Biochemist: The target is a bacterial nickel superoxide dismutase.

Target sequence: MRKFLRRKHTIYFVAGAAAVFLAASYVHSHCQIPCGIYGDDTRFEIMSEHIDTIEKSMKMIDELSAKKEKDMNQIVRWVTNKEDHAAQLSEIITYYFMAQRIKPVSTAQNDAQKELYTKQVTLLHEMLVTTMQTKQSTDLTLIPKLRGQLHDFSHLYNEKAE

Starting nanobody, numbered sequentially along the chain: QVQLQESGGGLVQAGGSLRLSCAASGNVRPSNAKGWYRQAPGKERELVAGIDQFDGTKYADSVKGRFTISRDNAKNTVYLQMNSLKPEDTAVYYCAVRVVNLGIPDDATYYWGQGTQVTVSS

Backbone model:
């Protein structure tokens, strides 16, 4: 959260008498601009952007591939873009959520905590598989499936077990 | 970059209705969260209504039940239907789009329109 604020300040060069407006023009801060409907965690927004980009890439690959004279350079660029964004989505699913945010449960935790954990990990695995499938084809039916899985996971992730 | 243009403001009698529109152009995507903010003279800009990538909505308590946010992704347009308007709704209304930084978690940029005046006479 605070990293982008500090990085922006570090890049700044002094520009004389106009310095008083620098904080308002270059920072996103919970103190200086109104908070949106998302809290400070942008992970779900980032994942949604990856899904949008994968979808656009699939549509562009299909469109360009349907032309009589194919622009192979542009087709390859869109395939590469799809692969890159699917890989970035997979990294968030695995290295951020599965490895860091969803902790293994212990035998001392109650049944509700164990059930929530199981649902979260199962859905993360399903999302990872669907993401891998988006690398393998331009099957647009994968997109609403993946969006639905992400939406369901956002609810499970924000759910509190007693 | 994202450019935003609000329209639909004006003068209206208390109890009346207005519909604000915000046309977005540039690099705007369906998953970008969108919203309406307002600023009355001498007050800070406040969130009025927002809509997220899952079509989840959020409203300021003062407008719940009277205002409705919606969007048309095909037209890159977000709307605010304002019913049962009160003099205290008088403000400049701003459209906003939130764009996250894909490479830096918790880093987002808000893009703002120039605003449209809403004046509710008693």
């Amino acid at each position: 959260m605070r990293k982008f604020l500090r990085r922006k300040h570090t890049i700044y060069f002094v520009a004389g008498a106009a310095a008083v407006f620098l904080a308002a023009s270059y920072v996103h801060s919970h103190c200086q601009i109104p908070c949106g409907i998302y809290g400070d965690d942008t992970r779900f927004e980032i994942m949604s952007e990856h899904i949008d980009t994968i979808e656009k890439s699939m549509k562009m690959i299909d469109e360009l591939s349907a032309k009589k004279e194919k622009d192979m350079n542009q087709i390859v660029r869109w395939v590469t873009n799809k692969e890159d964004h699917a890989a970035q989505l997979s990294e968030i699913i695995t290295y951020y959520f599965m490895a860091q945010r969803i902790k293994p449960v212990s035998t001392a935790q109650n049944d509700a905590q164990k059930e929530l954990y199981t649902k979260q990990v199962t859905l993360l695995h399903e999302m990872l598989v669907t993401t891998m499938q988006t690398k393998q084809s331009t099957d647009l039916t994968l997109i609403p499936k993946l969006r639905g899985q992400l939406h369901d996971f956002s609810h499970l992730y924000n759910e509190k077990a007693e | 970059q994202v450019q935003l243009q609000e329209s639909g403001g004006g003068l209206v009698q208390a109890g009346g209705s207005l519909r604000l529109s915000c046309a977005a152009s540039g690099n705007v995507r369906p998953s970008n969260a969108k919203g309406w903010y307002r600023q009355a003279p001498g007050k800070e800009r406040e969130l009025v209504a927002g809509i997220d990538q899952f079509d989840g909505t959020k409203y300021a308590d003062s407008v719940k039940g009277r205002f409705t946010i919606s969007r048309d992704n095909a037209k890159n347009t977000v709307y605010l239907q304002m019913n049962s308007l009160k003099p205290e709704d008088t403000a400049v209304y701003y459209c906003a789009v939130r764009v996250v930084n894909l490479g830096i978690p918790d880093d987002a940029t808000y893009y703002w329109g120039q605003g449209t005046q809403v004046t509710v006479s008693s």

Structural biologist: Every complex here is a computed model, and every binding outcome is a prediction, not a measurement.

Biochemist: The first trial changes binder Arg29 to Lys and Tyr110 to Trp. What happens?

Structural biologist: Arg29 in CDR1 grazes target Glu49, Asp52 and Thr53, while Tyr110 in CDR3 rests against target His28 and Ile33. The variant scores below the start, which remains the working design. No reliable pose emerges, so contacts cannot explain why.

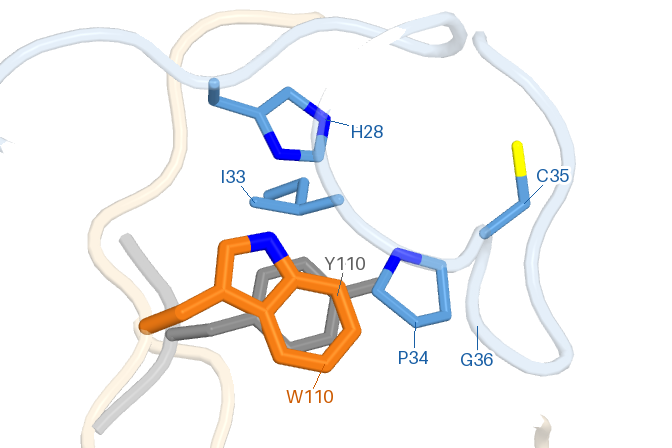
Binder Tyr110 to Trp near target His28, Ile33 and Pro34, with the old side chain gray, the new one orange and target residues blue. Each close-up shows one of several predicted models, with close polar atoms joined by dashes; the text goes by what most predictions agree on, which may be fewer bonds.

Biochemist: What about Gly56 to Phe, Arg98 to Lys and Tyr110 to Trp?

Structural biologist: Gly56 in CDR2 brushes target Ile37, Arg98 in CDR3 forms a salt bridge with target Glu45, and Tyr110 meets target His28 and Ile33. This ranks far worse. Its placement is uncertain, and no single edit can be blamed.

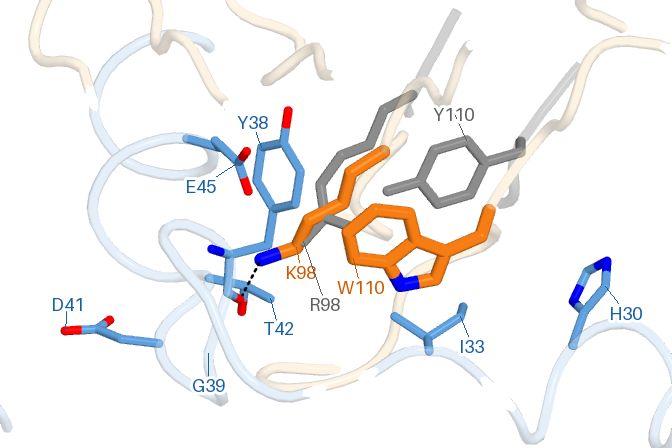
Binder Arg98 to Lys and Tyr110 to Trp, with target Ile33, Thr42 and Glu45.

Biochemist: And Ala33 to Thr, Asp52 to Ala and Arg98 to Lys?

Structural biologist: Binder Ala33 in CDR1 touches target Tyr38, binder Asp52 in CDR2 lies against target Ile37 and Tyr38, and Arg98 pairs with target Glu45. The combination is predicted to impair binding, with no dependable geometry to interpret.

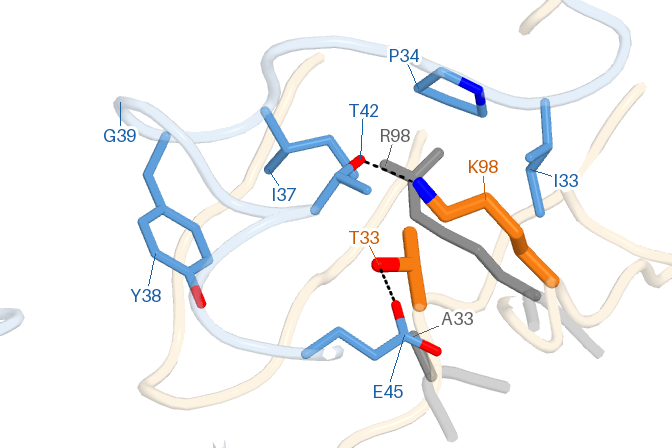
Binder Arg98 to Lys and Ala33 to Thr, with target Ile37, Tyr38 and Glu45.

Biochemist: How do Gln53 to Val, Val100 to Ser and Ala108 to Ser fare?

Structural biologist: Gln53 in CDR2 hydrogen-bonds to target Tyr38. In CDR3, Val100 sits on target Thr42, Glu45 and Ile46, while Ala108 has no steady contact. The variant scores far below the working design. Its pose is unresolved, though losing both a hydrogen-bonding amide and a nonpolar contact could be costly.

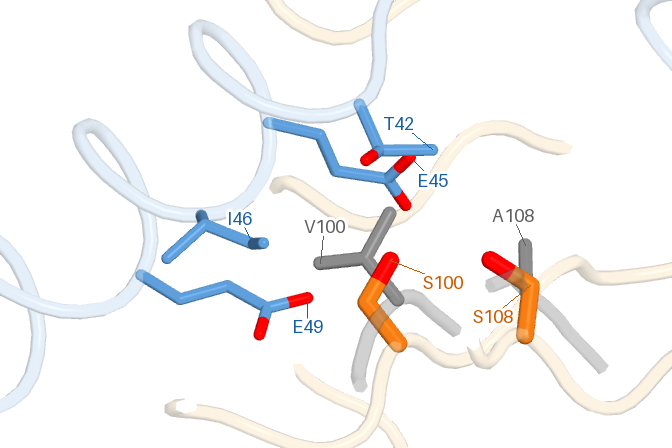
Binder Val100 to Ser and Ala108 to Ser, with target Thr42, Glu45 and Ile46.

Biochemist: Suppose binder Asp52 to Ala accompanies Tyr110 to Trp?

Structural biologist: The aspartate contacts target Ile37 and Tyr38, and the tyrosine target His28 and Ile33. The pair ranks far worse, and the model is too uncertain to supply a reason.

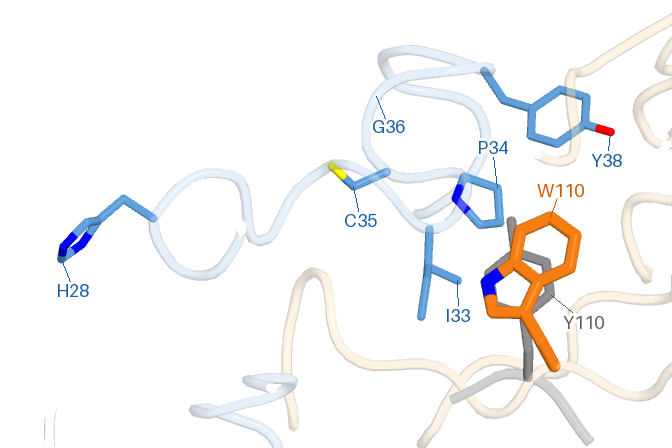
Binder Tyr110 to Trp beside target His28, Ile33 and Pro34.

Biochemist: What of Gln53 to Leu with Asp107 to Glu?

Structural biologist: Gln53 hydrogen-bonds to target Tyr38 and touches target Ser48, while Asp107 in CDR3 skims target Thr42. These edits are predicted to impair binding greatly. There is no trustworthy pose, but both nonpolar replacements for Gln53 accompany losses, suggesting that its amide matters.

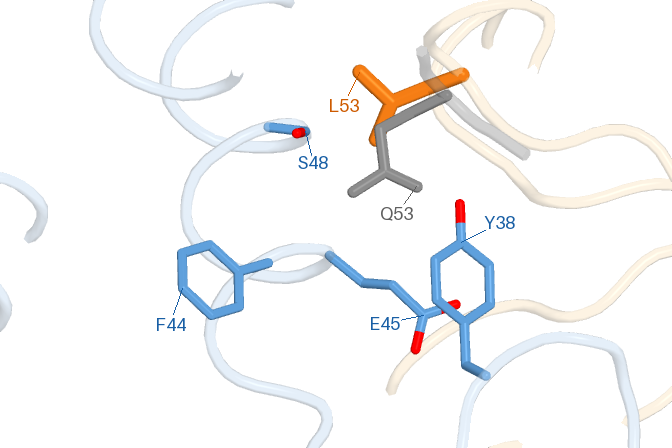
Binder Gln53 to Leu among target Tyr38, Phe44 and Ser48.

Biochemist: What happens with Arg29 to Lys, Ala33 to Thr and Gly56 to Phe?

Structural biologist: Arg29 grazes target Glu49, Asp52 and Thr53, Ala33 touches target Tyr38, and Gly56 brushes target Ile37. The modelled interface improves greatly, and all three edits enter the working design.

Lys29 forms a salt bridge with target Glu49. Thr33 meets target Ile37 and hydrogen-bonds to target Glu45. Phe56 lies against target Tyr38, Ser154, His155 and Asn158. Elsewhere, binder Asp52 gains a hydrogen bond to target Tyr38, while binder Ser31 loses its bonds to target Asp52. The ring plausibly fills space between a target loop and helix, but the edits share the credit, and each has also appeared in a losing combination.

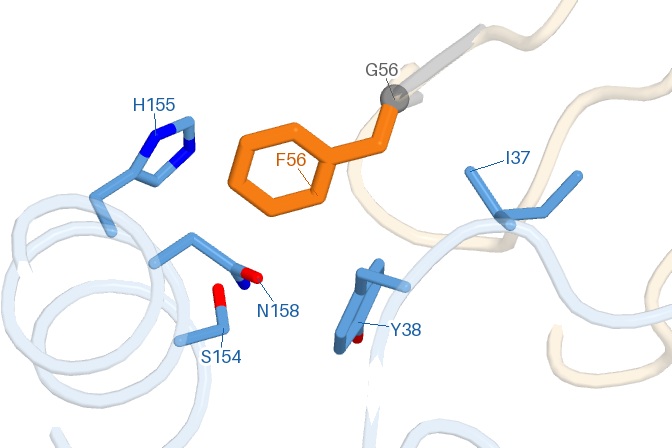
Binder Gly56 to Phe with target Tyr38, Ser154, His155 and Asn158.

Biochemist: And Ser31 to Ala with Gly50 to Ala?

Structural biologist: Ser31 in CDR1 lightly touches target Glu45, Ser48, Glu49 and Asp52, and Gly50 in CDR2 just reaches target Ile37. The modelled interface deteriorates sharply. Ala50 now presses on target Ile37, and binder Asp52 loses its hydrogen bond to target Tyr38. The added methyl may crowd that loop, or the serine hydroxyl may better suit its polar surroundings.

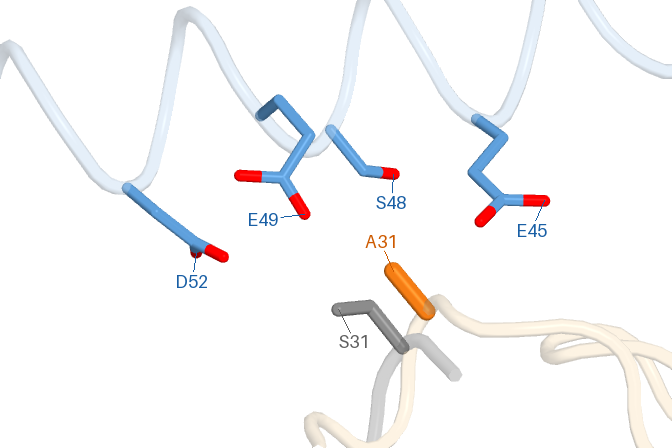
Binder Ser31 to Ala facing target Glu45, Ser48, Glu49 and Asp52.

Biochemist: How about Phe54 to Ala and Asp106 to Phe?

Structural biologist: Phe54 in CDR2 nestles against target Phe44, Leu150, His151 and Ser154, whereas Asp106 in CDR3 only skims target Thr42. The result ranks far worse, without a settled pose. Removing a large ring from a partly hydrophobic patch is a plausible cause, though not an isolated one.

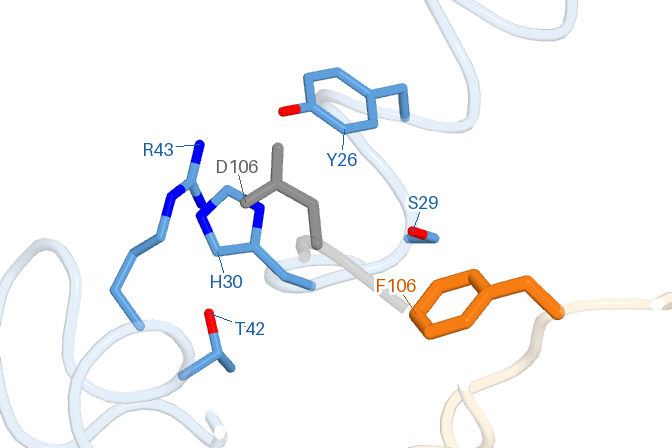
Binder Asp106 to Phe near target Tyr26, Thr42 and Arg43.

Biochemist: What do Phe54 to Leu, Arg98 to His and Leu102 to Ile do?

Structural biologist: Phe54 occupies that same patch, Arg98 now bridges target Asp41 and Glu45, and Leu102 in CDR3 covers target Ile46, Glu49 and His50. This scores far below the working design and cannot be placed reliably. Histidine, shorter and mostly neutral, probably replaces the salt bridges poorly, and the other edits may disturb the fit.

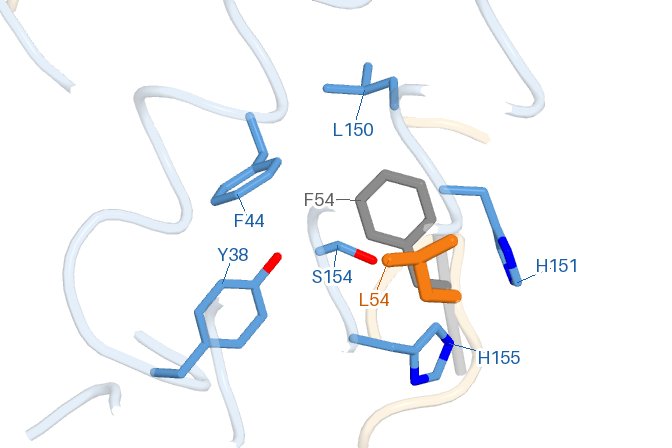
Binder Phe54 to Leu with target Phe44, Leu150, His151 and Ser154.

Biochemist: And Thr33 to Glu, Leu102 to Met and Pro105 to Leu?

Structural biologist: Thr33 hydrogen-bonds to target Glu45, and Leu102 covers target Ile46, Glu49 and His50. Pro105 in CDR3 touches target Arg43 and Ile46, its backbone bonding to target Thr42. The modelled interface deteriorates markedly.

The pose shifts. Met102 keeps the leucine's partners, but Leu105 retains only target Arg43. Glu33 bonds to the backbone of target Ile37 yet sits near target Glu45, so charge repulsion may contribute.

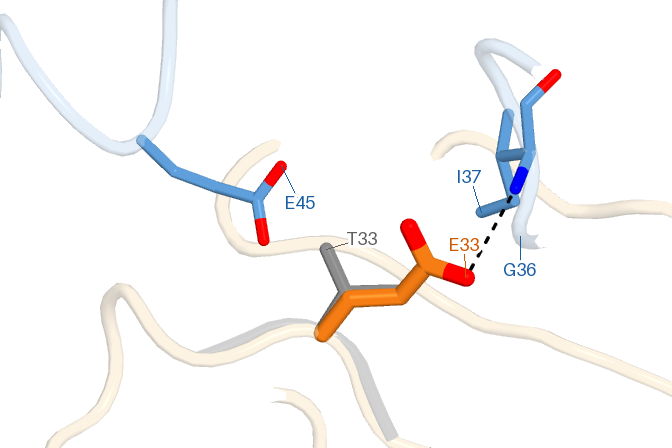
Binder Thr33 to Glu beside target Gly36, Ile37 and Glu45.

Biochemist: What about binder Lys34 to Arg, Asp52 to Ala and Tyr110 to Trp?

Structural biologist: Neither Lys34 in CDR1 nor Tyr110 has a steady target contact at this stage. Binder Asp52 touches target Ile37 and hydrogen-bonds to target Tyr38. The variant ranks better and becomes the working design.

Ala52 fits against target Ile37 and Tyr38, Trp110 reaches target Pro34, and Arg34 has no steady partner. Lys29 adds a salt bridge to target Asp52, and Gln53 a hydrogen bond to target Tyr38. Nonpolar packing may suit this loop, but the same alanine and tryptophan edits rank far worse on the starting design, so any benefit seems to depend on Arg34 or the previously retained edits.

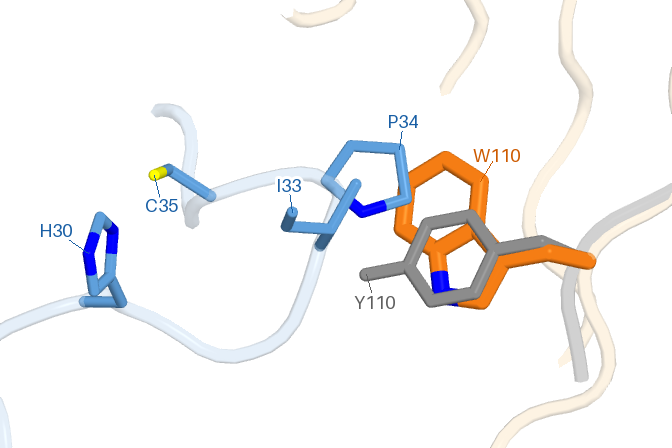
Binder Tyr110 to Trp with target His30, Ile33 and Pro34.

Biochemist: How do Ala52 to Val and Arg98 to His fare?

Structural biologist: Ala52 adjoins target Ile37 and Tyr38, and Arg98 pairs with target Asp41 and Glu45. The edits are predicted to impair binding severely. Without a clear pose, crowding by valine and loss of positive charge remain only possibilities.

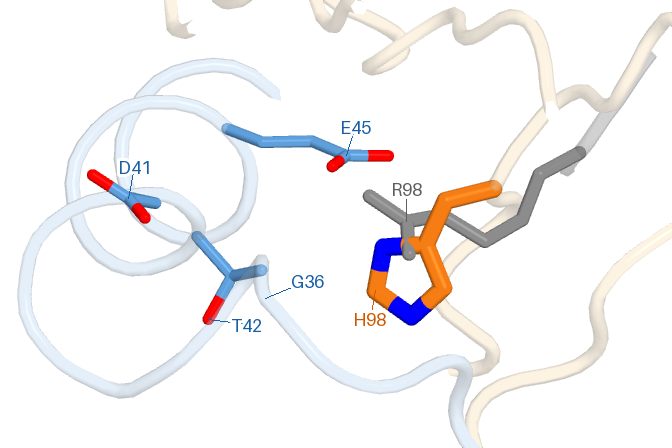
Binder Arg98 to His near target Asp41, Thr42 and Glu45.

Biochemist: And Phe56 to Glu, Thr57 to Ala and Arg98 to Asp?

Structural biologist: Phe56 spans target Tyr38, Ser154, His155 and Asn158, neighboring Thr57 grazes target Ile37, and Arg98 bridges the two target acids. This ranks far worse. No pose is dependable, but Asp98 would be expected to repel those acids, and Glu56 gives up aromatic packing.

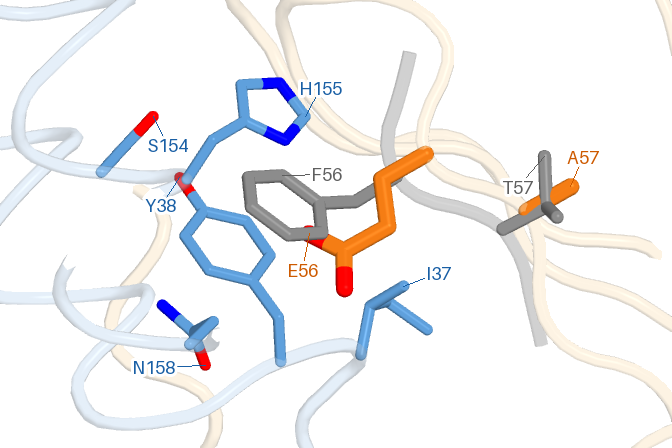
Binder Phe56 to Glu and Thr57 to Ala, with target Ile37, Tyr38 and His155.

Biochemist: What follows from Ser31 to Asn, Ala52 to Leu and Val100 to Lys?

Structural biologist: Ser31 skims the target's acidic helix, Ala52 meets target Ile37 and Tyr38, and Val100 rests on target Glu45 and Ile46. The variant scores far below the working design, with its placement unresolved. All three side chains grow, so crowding is a reasonable guess.

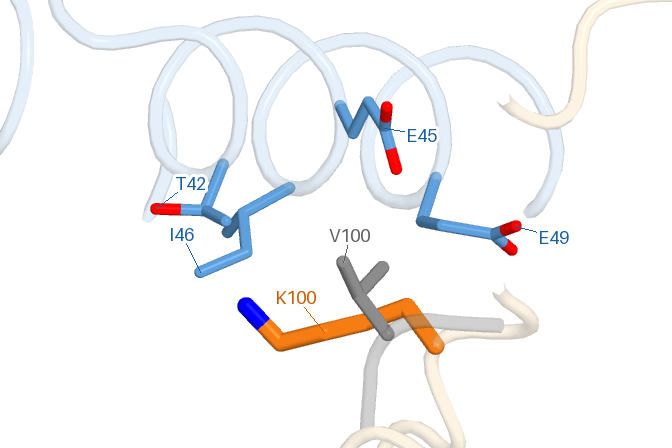
Binder Val100 to Lys facing target Glu45, Ile46 and Glu49.

Biochemist: And Ile51 to Ala with Arg98 to Lys?

Structural biologist: Ile51 in CDR2 has no steady target contact, while Arg98 pairs with target Asp41 and Glu45. This scores above the working design, and both edits carry forward.

Lys98 keeps both salt bridges, hydrogen-bonds to target Thr42 and lies along target Thr42 and Glu45. Val100 gains contact with target Glu49, while Thr33 leaves target Ile37. The slimmer cation may fit better here, although it appears in earlier losing combinations, and Ala51 could contribute indirectly.

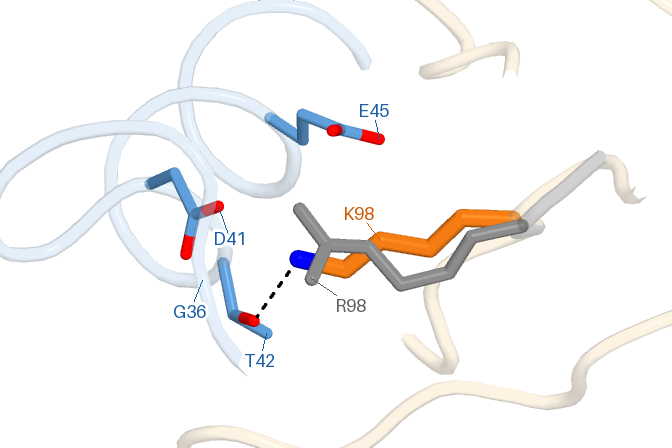
Binder Arg98 to Lys among target Asp41, Thr42 and Glu45.

Biochemist: How about Lys29 to Arg and Phe56 to Arg?

Structural biologist: Lys29 bridges target Glu49 and Asp52, and Phe56 contacts target Tyr38, Ser154, His155 and Asn158. The modelled interface deteriorates greatly. In a shifted pose, Arg29 keeps both salt bridges, while Arg56 hydrogen-bonds to target Asn158 but loses target Ser154 and His155. The missing ring seems the likelier cause.

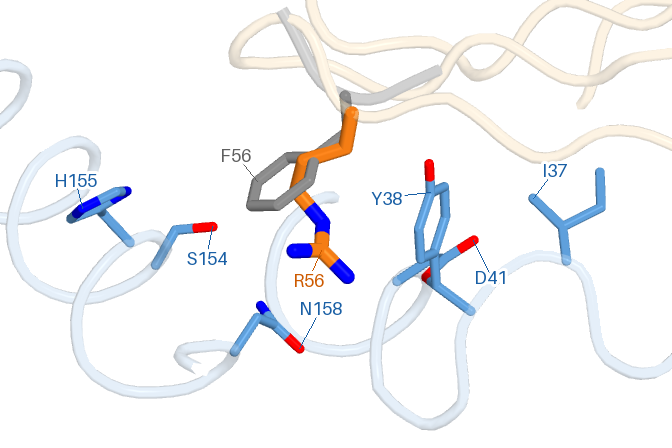
Binder Phe56 to Arg with target Tyr38, Ser154, His155 and Asn158.

Biochemist: What of Phe56 to Asn, Val100 to Ile and Asp106 to Ser?

Structural biologist: Phe56 holds those same contacts, Val100 covers target Glu45, Ile46 and Glu49, and Asp106 brushes target Thr42, Arg43 and Ile46. The combination ranks far worse. Ile100 keeps the valine's partners and Ser106 settles on target Ile46, but Asn56 retains only target Tyr38. Gln53 also loses its hydrogen bond to that tyrosine. Lost ring packing is again a likely reason.

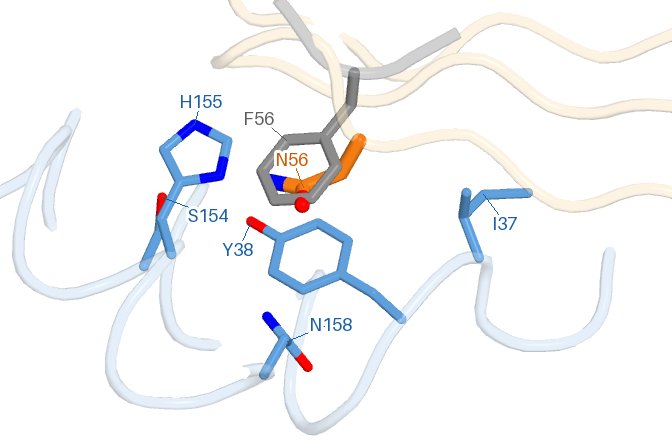
Binder Phe56 to Asn near target Tyr38, Ser154, His155 and Asn158.

Biochemist: Which design is best overall?

Structural biologist: It carries Arg29 to Lys, Ala33 to Thr, Lys34 to Arg, Ile51 to Ala, Asp52 to Ala, Gly56 to Phe, Arg98 to Lys and Tyr110 to Trp. It ranks far better than the start, with a confidently modelled interface.

Final sequence: QVQLQESGGGLVQAGGSLRLSCAASGNVKPSNTRGWYRQAPGKERELVAGAAQFDFTKYADSVKGRFTISRDNAKNTVYLQMNSLKPEDTAVYYCAVKVVNLGIPDDATWYWGQGTQVTVSS

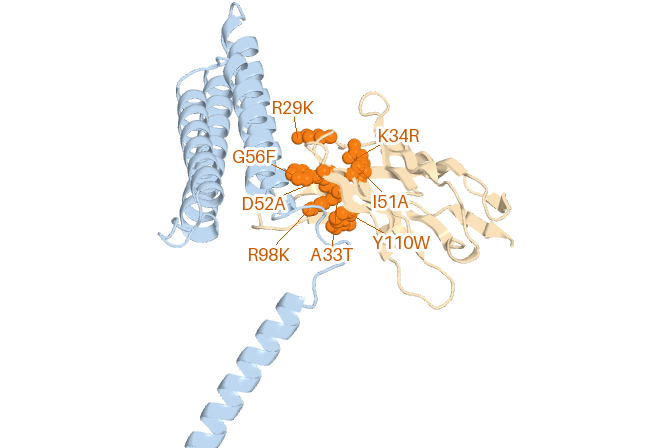
The whole final complex, with the target pale blue, the binder pale orange and side chains differing from the start as orange spheres.

Biochemist: So what does this target want from a binder?

Structural biologist: Along its acidic helix, the predictions favor well-placed positive charges: binder Lys29 facing target Glu49 and Asp52, and Lys98 facing target Asp41 and Glu45. Binder Thr33 adds a neutral hydrogen bond, while Val100 and Leu102 supply aliphatic packing around target Ile46.

In CDR2, they favor aromatic rings, with Phe54 against target Leu150 and His151, and Phe56 between target Tyr38 and His155. They also favor the amide of Gln53 bonding to target Tyr38, a small Ala52 beside target Ile37 and, in this setting, CDR3's Trp110 on target Pro34.

They disfavor combinations that remove either phenylalanine, put acids at binder positions 33 or 98, neutralize position 98, enlarge Ala52, or make position 53 nonpolar or position 100 polar. These preferences all come from grouped edits, and the same edit can fare differently as its neighbors change.